# Molecular recognition of a bacterial carrier domain by a nanobody

The target is a bacterial carrier domain-containing protein.

Target sequence: MEELLTKVRTAFQSAFSIDPQTVTIDTVPSDVPAWDSMGHVTLASSLEQAFGLTFDVDDLMAMEDVKSICRVVQSKLGQVQRA

Starting nanobody, numbered sequentially along the chain: DVQLVESGGGLVQAGGSLRLSCAASGFTFSSHAMYWGRQAPGKGREWVSGINPSGFFKAYASSVKGRFTISRDNAKNTLYLQMNNLKPEDTALYYCVKSNAGGPSWNSFDDDNYYWGQGTQVTVSS

Predicted complex (target, then binder):
């Protein structure tokens, strides 16, 4: 979903101060120098704010790349709608 | 069949170090997040540390942060916990824990979501 990726890109910009246009579905941590263990926590916080979600440790463990982030976010949004 | 076999526990003086190992089999180790949990005598199970499949992200309970280091060797299907500056309150049975694919939350110790090994005893004397 383009709208979902747009919000993900905004979270990357907020967390890492990078051009959101450089973030694609194929982006992996090696493409983003600031995306280390500490940066991962910062990114997760930015994603929570962008989507109105709360992530637990298992969610952070599943976020291996942008593709995985999108999958986790979609799953969490589905859970919130049902709840 | 999934098997998780912990080793490396023992008796150690406060301030000492131990390295725990967990040999994993029966599943694709490199595709799963792995955790260490523990249970002190008369207490419930407690989350200690977790590591994502690739090993780039590691998380720790506040009580062990800065003292324990989780790692994994996906070529050897082995999970590790390096425990430094051990304290008597670290005394517990330590478990290697595998998340089930798509498992929801570490905060819920539901057997349907996690597979726990048999544990290795760590005893820290003062």
């Amino acid at each position: 979903m383009e709208e979902l990726l747009t919000k993900v890109r905004t979270a990357f910009q907020s967390a890492f101060s990078i051009d959101p246009q450089t973030v694609t579905i194929d982006t992996v941590p090696s493409d983003v120098p600031a995306w280390d263990s500490m940066g991962h926590v910062t990114l997760a916080s930015s994603l929570e704010q962008a989507f109105g979600l709360t992530f637990d440790v298992d969610d952070l463990m599943a976020m291996e790349d942008v593709k995985s982030i999108c999958r986790v976010v979609q799953s969490k949004l589905g859970q919130v709608q049902r709840a | 069949d999934v098997q998780l076999v912990e080793s490396g526990g023992g008796l150690v003086q406060a301030g000492g170090s131990l390295r725990l190992s967990c040999a994993a089999s029966g599943f694709t180790f490199s595709s799963h997040a792995m955790y260490w949990g523990r249970q002190a005598p008369g207490k419930g199970r407690e989350w200690v540390s977790g590591i994502n499949p690739s090993g780039f992200f590691k998380a720790y309970a506040s009580s062990v942060k800065g003292r324990f280091t989780i790692s994994r060797d996906n070529a050897k299907n082995t999970l590790y916990l390096q425990m430094n500056n051990l304290k008597p309150e670290d005394t517990a049975l330590y478990y290697c824990v595998k998340s089930n694919a798509g498992g929801p939350s570490w905060n819920s110790f539901d057997d349907d979501n996690y597979y726990w090994g048999q544990g290795t005893q760590v005893t820290v004397s003062s």

All structures and binding outcomes described here come from computation, not from measurement.

## Tyr35 to Asp and Ile51 to Asn

The first candidate changes Tyr35 to Asp and Ile51 to Asn, and ranks lower than the starting design. In CDR1, Tyr35 hydrogen-bonds to target Asp58 and rests against target Met61, which Ile51 in CDR2 only grazes. The candidate has no reliable modelled pose. Asp35 plausibly gives up the ring's packing while bringing a negative charge near target Asp58, although the change at 51 may also contribute.

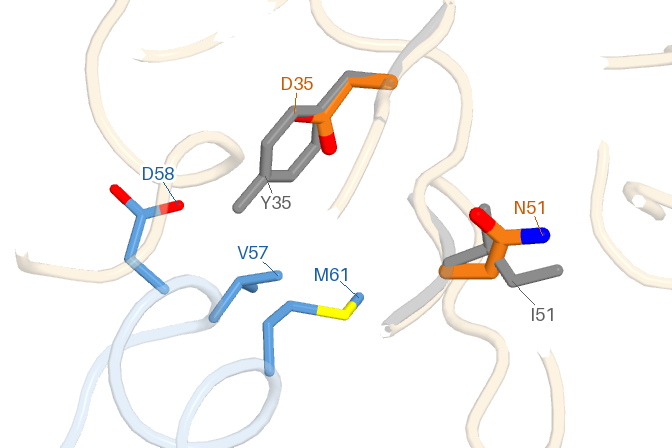
Tyr35 to Asp and Ile51 to Asn, overlaid on the earlier pose, with old side chains in gray, new ones in orange, and target Val57, Asp58 and Met61 in blue. Here and below, any dashes link polar atoms that lie close in one sampled model; the description keeps to bonds found in a majority of the models.

## Phe56 to Arg and Trp106 to His

With Phe56 to Arg and Trp106 to His, predicted affinity falls. Phe56 in CDR2 lies against target Pro29, His40 and Glu64, while Trp106 in CDR3 makes a backbone hydrogen bond to target Asp58. A flexible, charged arginine may replace the flat ring poorly, but the candidate cannot be placed with confidence, and neither change is tested alone.

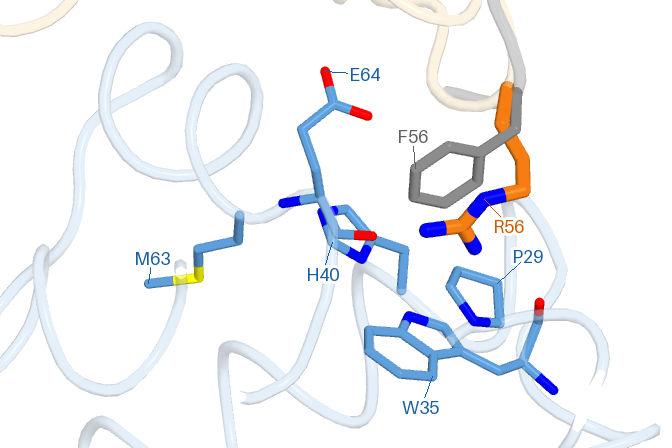
Phe56 to Arg, overlaid on the earlier pose, near target Pro29, Trp35, His40 and Glu64.

## Phe56 to Ile and Trp106 to Arg

Changing Phe56 to Ile and Trp106 to Arg leaves the ranking about the same, and the starting design stays. Isoleucine might preserve some of the nonpolar contact with target Pro29 and His40. The pose is again uncertain, so contacts cannot explain why this pair is tolerated.

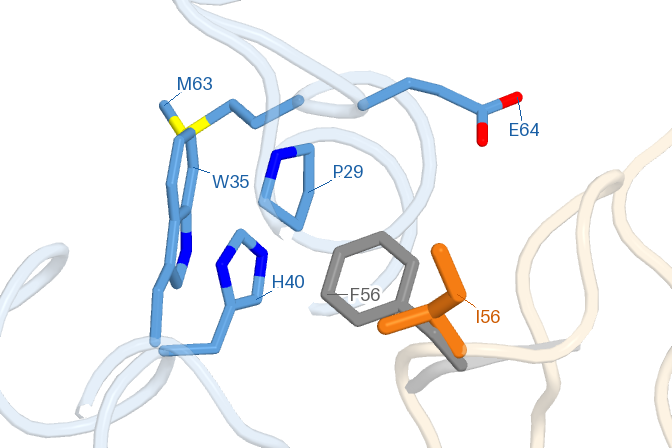
Phe56 to Ile, with target Pro29, Trp35, His40 and Glu64.

## Pro53 to Ala

Pro53 to Ala is favored by the calculation and gives the best design so far. Proline at this CDR2 position leans on target Glu64, whereas alanine forms a backbone hydrogen bond to it. Proline has no amide hydrogen to donate, so supplying one beside a carboxylate is a likely source of the gain. The improvement comes despite the loss of the backbone bond between binder Trp106 and target Asp58.

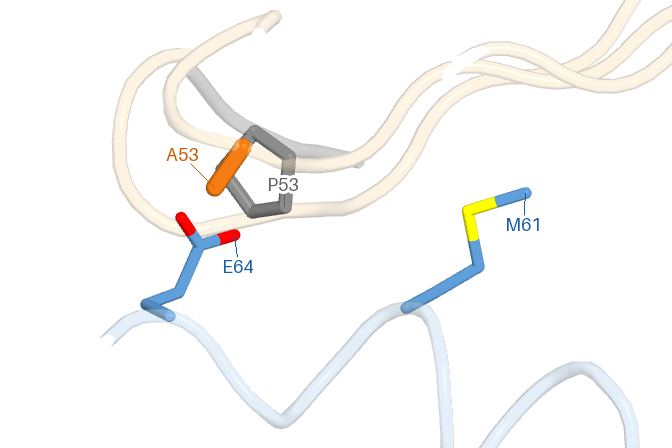
Pro53 to Ala, beside target Met61 and Glu64.

## Tyr35 to Arg and Ser54 to Leu

The candidate carrying Tyr35 to Arg and Ser54 to Leu ranks lower than the Ala53 design. Ser54 bonds to target Glu64 through both backbone and side chain, and leucine has no hydroxyl to offer. Arginine could in principle pair with target Asp58, but it removes the ring that lies on target Met61. Without a dependable pose, either loss remains a possible cause.

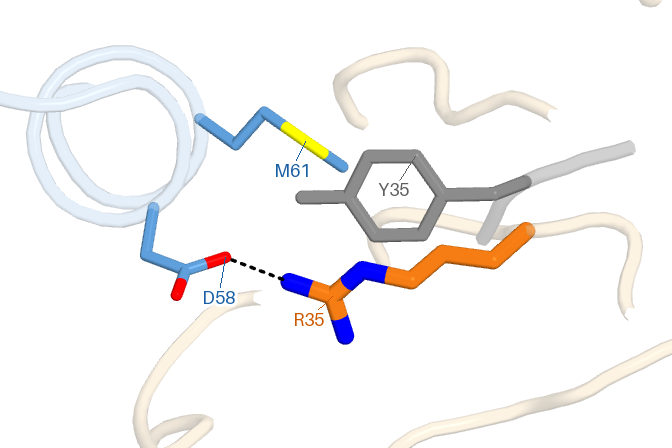
Tyr35 to Arg, with target Asp58 and Met61.

## Tyr35 to Trp

Predicted affinity is essentially unchanged by Tyr35 to Trp, and tyrosine is retained. The indole contacts target Val57 and Met61 but lacks the hydrogen bond to target Asp58. Elsewhere, binder Phe56 gains a bond between its backbone and that of target Ser37, while binder Ala33 loses contact with target Met61. These gains and losses appear to cancel.

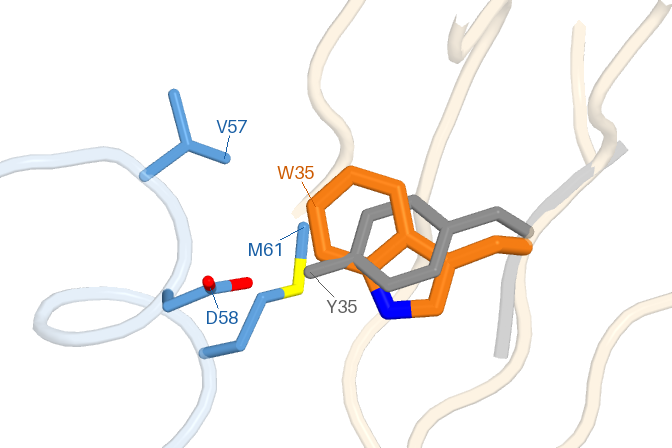
Tyr35 to Trp, with target Val57, Asp58 and Met61.

## Lys58 to Thr and Ser105 to Gly

Together, Lys58 to Thr and Ser105 to Gly rank higher, and both are carried forward. Binder residue 58, in CDR2, makes a backbone hydrogen bond to target Ser37 with either side chain. In CDR3, Ser105 skims target Asp56 and Val57, and Gly105 has similarly faint contact with target Asp56 and Asp58. The contacts do not explain the gain or show which change supplies it.

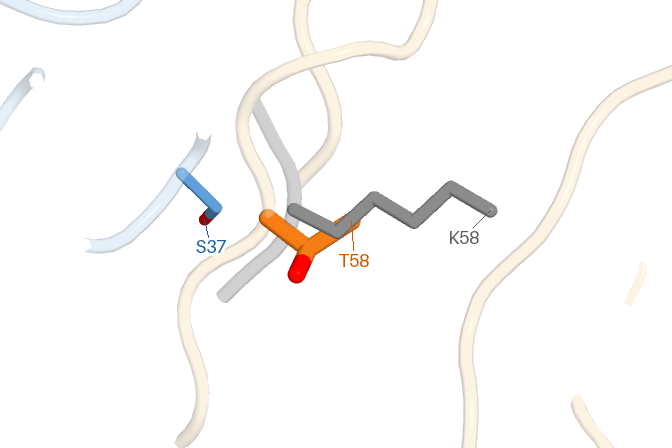
Lys58 to Thr, next to target Ser37.

## Asn107 to Gly

The calculation is indifferent to Asn107 to Gly, which is not adopted. Neither residue keeps a lasting contact with the target, consistent with this CDR3 side chain contributing little to recognition.

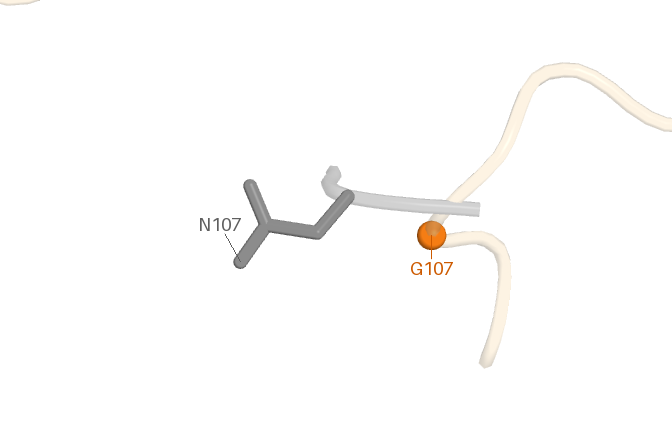
Asn107 to Gly, with no target residue near enough to be drawn.

## Thr58 to Pro and Gly105 to Ile

Predicted affinity falls sharply with Thr58 to Pro and Gly105 to Ile. No trustworthy pose emerges. Proline removes an amide hydrogen and restricts the main chain, which could break the backbone bond from Thr58 to target Ser37. Isoleucine also adds nonpolar bulk where Gly105 brushes target Asp56 and Asp58, so either change could be responsible.

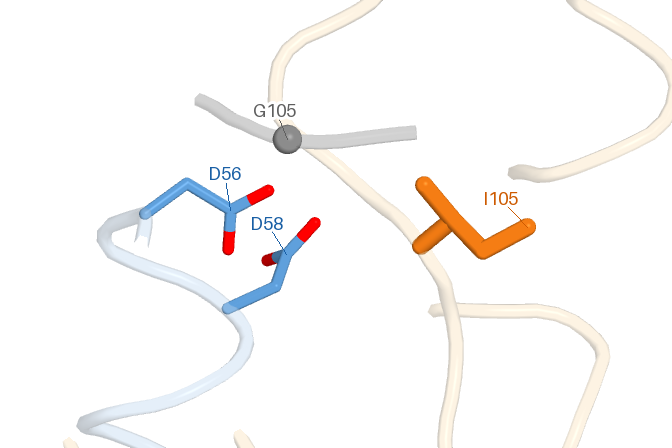
Gly105 to Ile, overlaid on the earlier pose, near target Asp56 and Asp58.

## Ser99 to Leu and Trp106 to Arg

With Ser99 to Leu and Trp106 to Arg, both in CDR3, predicted affinity rises, making this the best design so far. Ser99 has no persistent partner on the target, but Leu99 reaches target Asp58 and packs against it. Trp106 had been resting on target Val57, whereas Arg106 settles on no target residue. The added packing is an attractive explanation, although a positive charge might also help at a distance from this acidic surface.

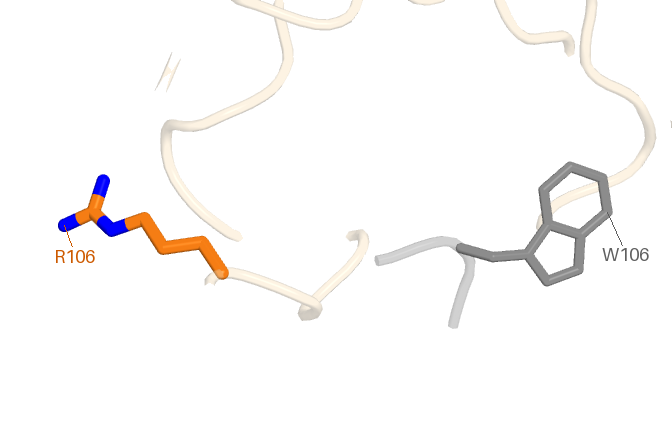
Trp106 to Arg, with the previous binder overlaid on the new pose and no target residue close enough to draw.

## Gly105 to Ser

Reverting Gly105 to Ser ranks about the same, so glycine stays. In the current model, Gly105 only just reaches target Gln79. Serine makes backbone hydrogen bonds to target Asp59 and Gln79 and lies against target Lys76. These additions bring no evident benefit, a reminder that more modelled contacts need not mean a better design.

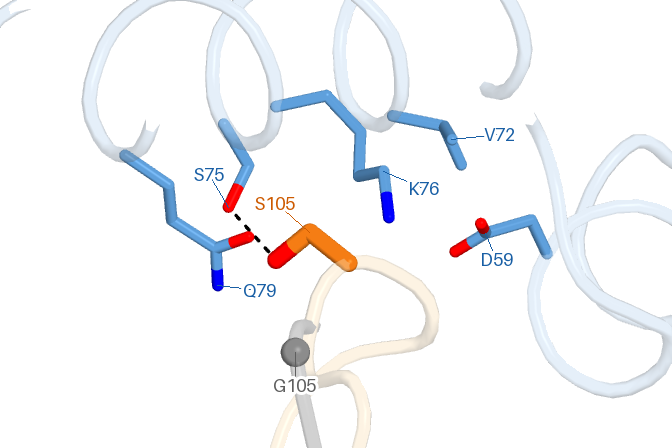
Gly105 to Ser, with the previous binder overlaid on the new pose, near target Asp59, Lys76 and Gln79.

## Pro104 to Glu and Tyr114 to Glu

The pair Pro104 to Glu and Tyr114 to Glu is disfavored by the calculation. Pro104 lightly touches target Asp59, Ser75, Lys76 and Gln79, while Tyr114 both hydrogen-bonds to target Asp58 and packs against it. Neither glutamate holds a target contact. Losing the tyrosine's interactions probably matters, and extra negative charge in CDR3 may be repelled by the target's aspartates.

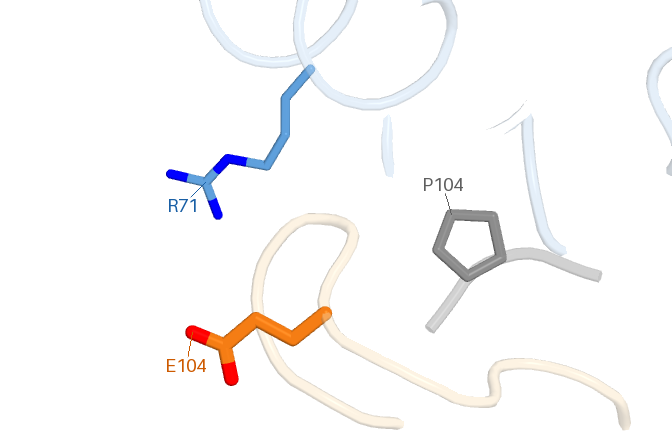
Pro104 to Glu, with the previous binder overlaid on the new pose, near target Arg71.

## Ser54 to Asp and Leu99 to Val

A candidate combining Ser54 to Asp and Leu99 to Val ranks far lower. Its binding geometry is unresolved, but chemistry suggests two liabilities. Aspartate replaces a hydrogen-bond partner of target Glu64 with a like charge, and the shorter valine may fail to reach target Asp58 as leucine does.

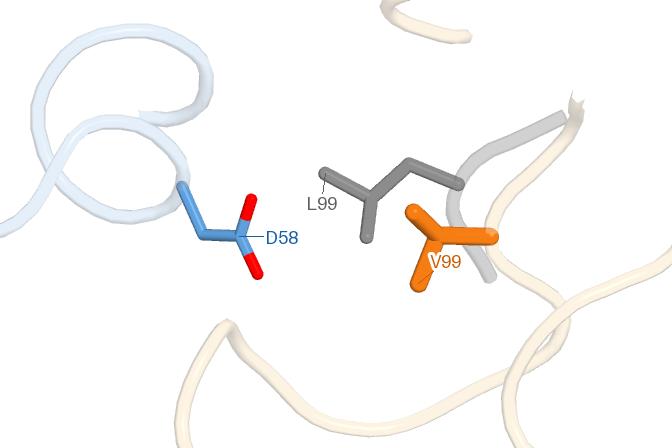
Leu99 to Val, overlaid on the earlier pose, beside target Asp58.

## Leu99 to Gly

When Leu99 to Gly is the sole change, predicted affinity falls. The packing against target Asp58 disappears, and glycine makes no stable contact in its place. This isolates position 99 and suggests that leucine's bulk is useful, though glycine may also loosen the start of CDR3.

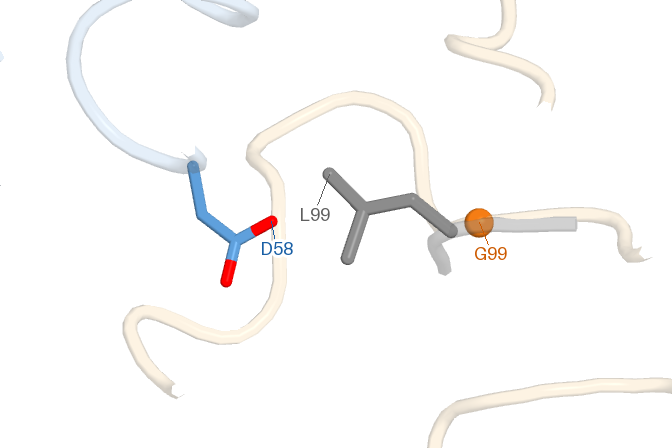
Leu99 to Gly, beside target Asp58.

## Ser54 to Arg and Tyr114 to Phe

The calculation strongly disfavors Ser54 to Arg with Tyr114 to Phe. Arg54 looks well connected: it contacts target Val28, Pro29 and Glu64, forms hydrogen bonds with Glu64 that involve the backbones, and makes a salt bridge to target Asp65. Binder Phe56 also gains a backbone bond to target Ser37 and contact with target Glu64.

Against this, the serine hydroxyl is gone, Phe114 loses both the hydrogen bond and the packing at target Asp58, and binder Phe57 parts from target Val41. The original hydroxyl-to-carboxylate bonds may be worth more than everything gained, although the cost cannot be divided between the two changes.

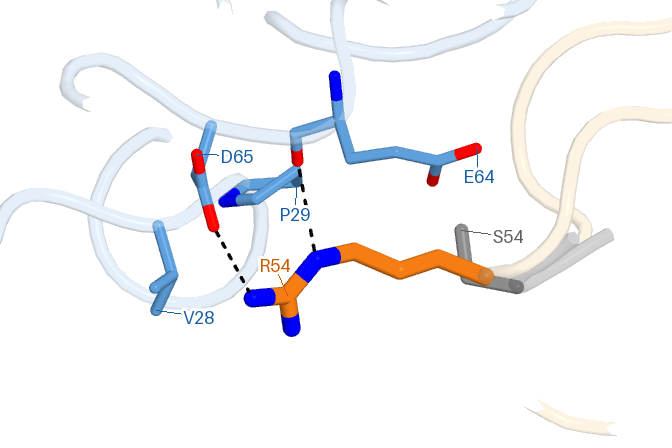
Ser54 to Arg, with target Val28, Pro29, Glu64 and Asp65.

## Thr58 to Lys and Leu99 to Ser

Restoring two starting residues, Thr58 to Lys and Leu99 to Ser, gives a candidate that ranks lower. Lys58 merely grazes target Ser37, without threonine's backbone bond, and Ser99 loses the packing on target Asp58. The result agrees with the effect of glycine at 99, so it does not establish a separate contribution from Thr58.

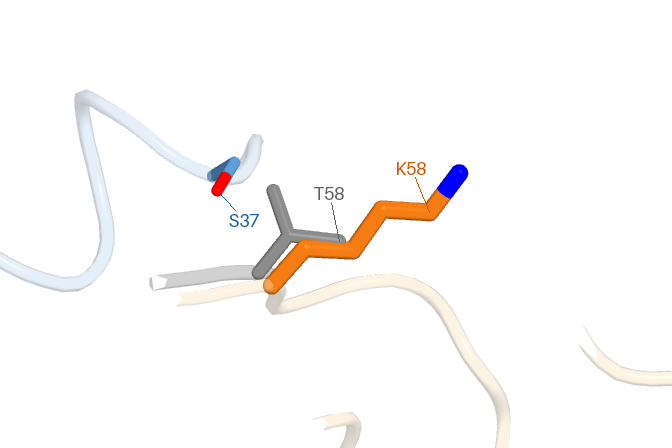
Thr58 to Lys, next to target Ser37.

## Phe56 to Ile and Ala59 to Leu

With Phe56 to Ile and Ala59 to Leu, predicted affinity falls steeply. The Phe56 ring sits against target Pro29, Trp35 and His40, whereas Ile56 instead makes a backbone bond to target Ser37. Ala59 scarcely meets target Met61, but Leu59 presses on target Leu60 and Met61. Between the two changes, binder Phe57 leaves target Ser37, Val41 and Leu60 for target Pro29, Trp35 and Asp36.

This rearrangement suggests that leucine crowds Phe57 toward the site vacated by the Phe56 ring. Since Ile56 was tolerated earlier alongside Arg106, the penalty may come from Leu59 or from the combination.

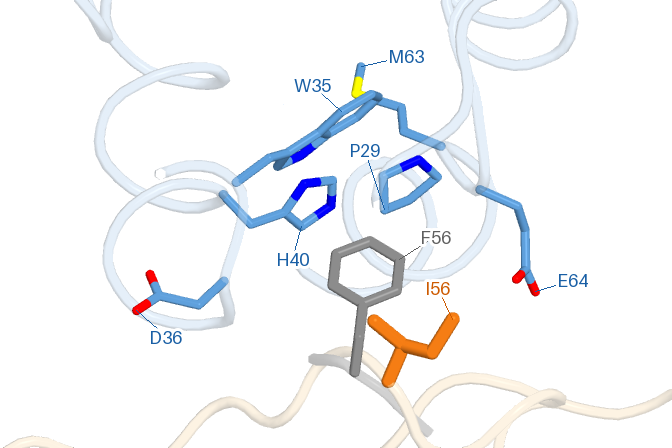
Phe56 to Ile, with target Pro29, Trp35, Asp36 and His40.

## The final design and what the target favors

The best design overall carries Pro53 to Ala, Lys58 to Thr, Ser99 to Leu, Ser105 to Gly and Trp106 to Arg. It ranks far higher than the starting nanobody, and its interface is predicted with moderate confidence.

Final sequence: DVQLVESGGGLVQAGGSLRLSCAASGFTFSSHAMYWGRQAPGKGREWVSGINASGFFTAYASSVKGRFTISRDNAKNTLYLQMNNLKPEDTALYYCVKLNAGGPGRNSFDDDNYYWGQGTQVTVSS

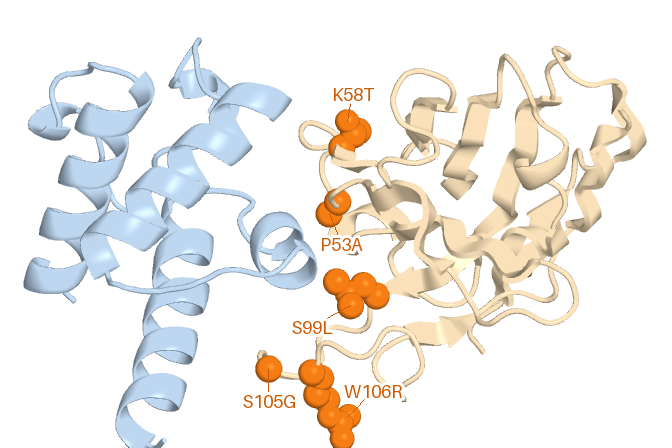
The final complex, with the target in pale blue, the binder in pale orange, and side chains that differ from the start as orange spheres.

The predictions favor neutral hydrogen-bond donors around two target carboxylates. Target Glu64 is met by binder Asn52, Ser54 and the backbone of Ala53, where alanine is preferred to proline. Target Asp58 is met by binder Tyr35 and Tyr114, with the bulk of Leu99 alongside. Tryptophan is tolerated at binder position 35, apparently trading that bond for other contacts.

Aromatic packing supplies much of the remaining modelled interface. Binder Phe56 covers target Pro29, Trp35 and His40, and binder Phe57 spans target Ser37, His40, Val41, Leu60 and Met61. Binder Ala33 and Tyr35 also rest on target Met61, framework Trp47 meets target Val57, and the backbone of binder Thr58 bonds to target Ser37.

Binder positions 105 and 107 accept either glycine or a small polar residue. Removing the side chain at 99 is disfavored on its own. Paired changes, which are less conclusive, argue against charged residues at 35 or 54, bulk at 54 or 59, arginine at 56, proline at 58 and loss of the tyrosine at 114. Overall, the predictions favor a binder that keeps its aromatic rings seated and offers the target's acidic residues hydroxyls and backbone amides.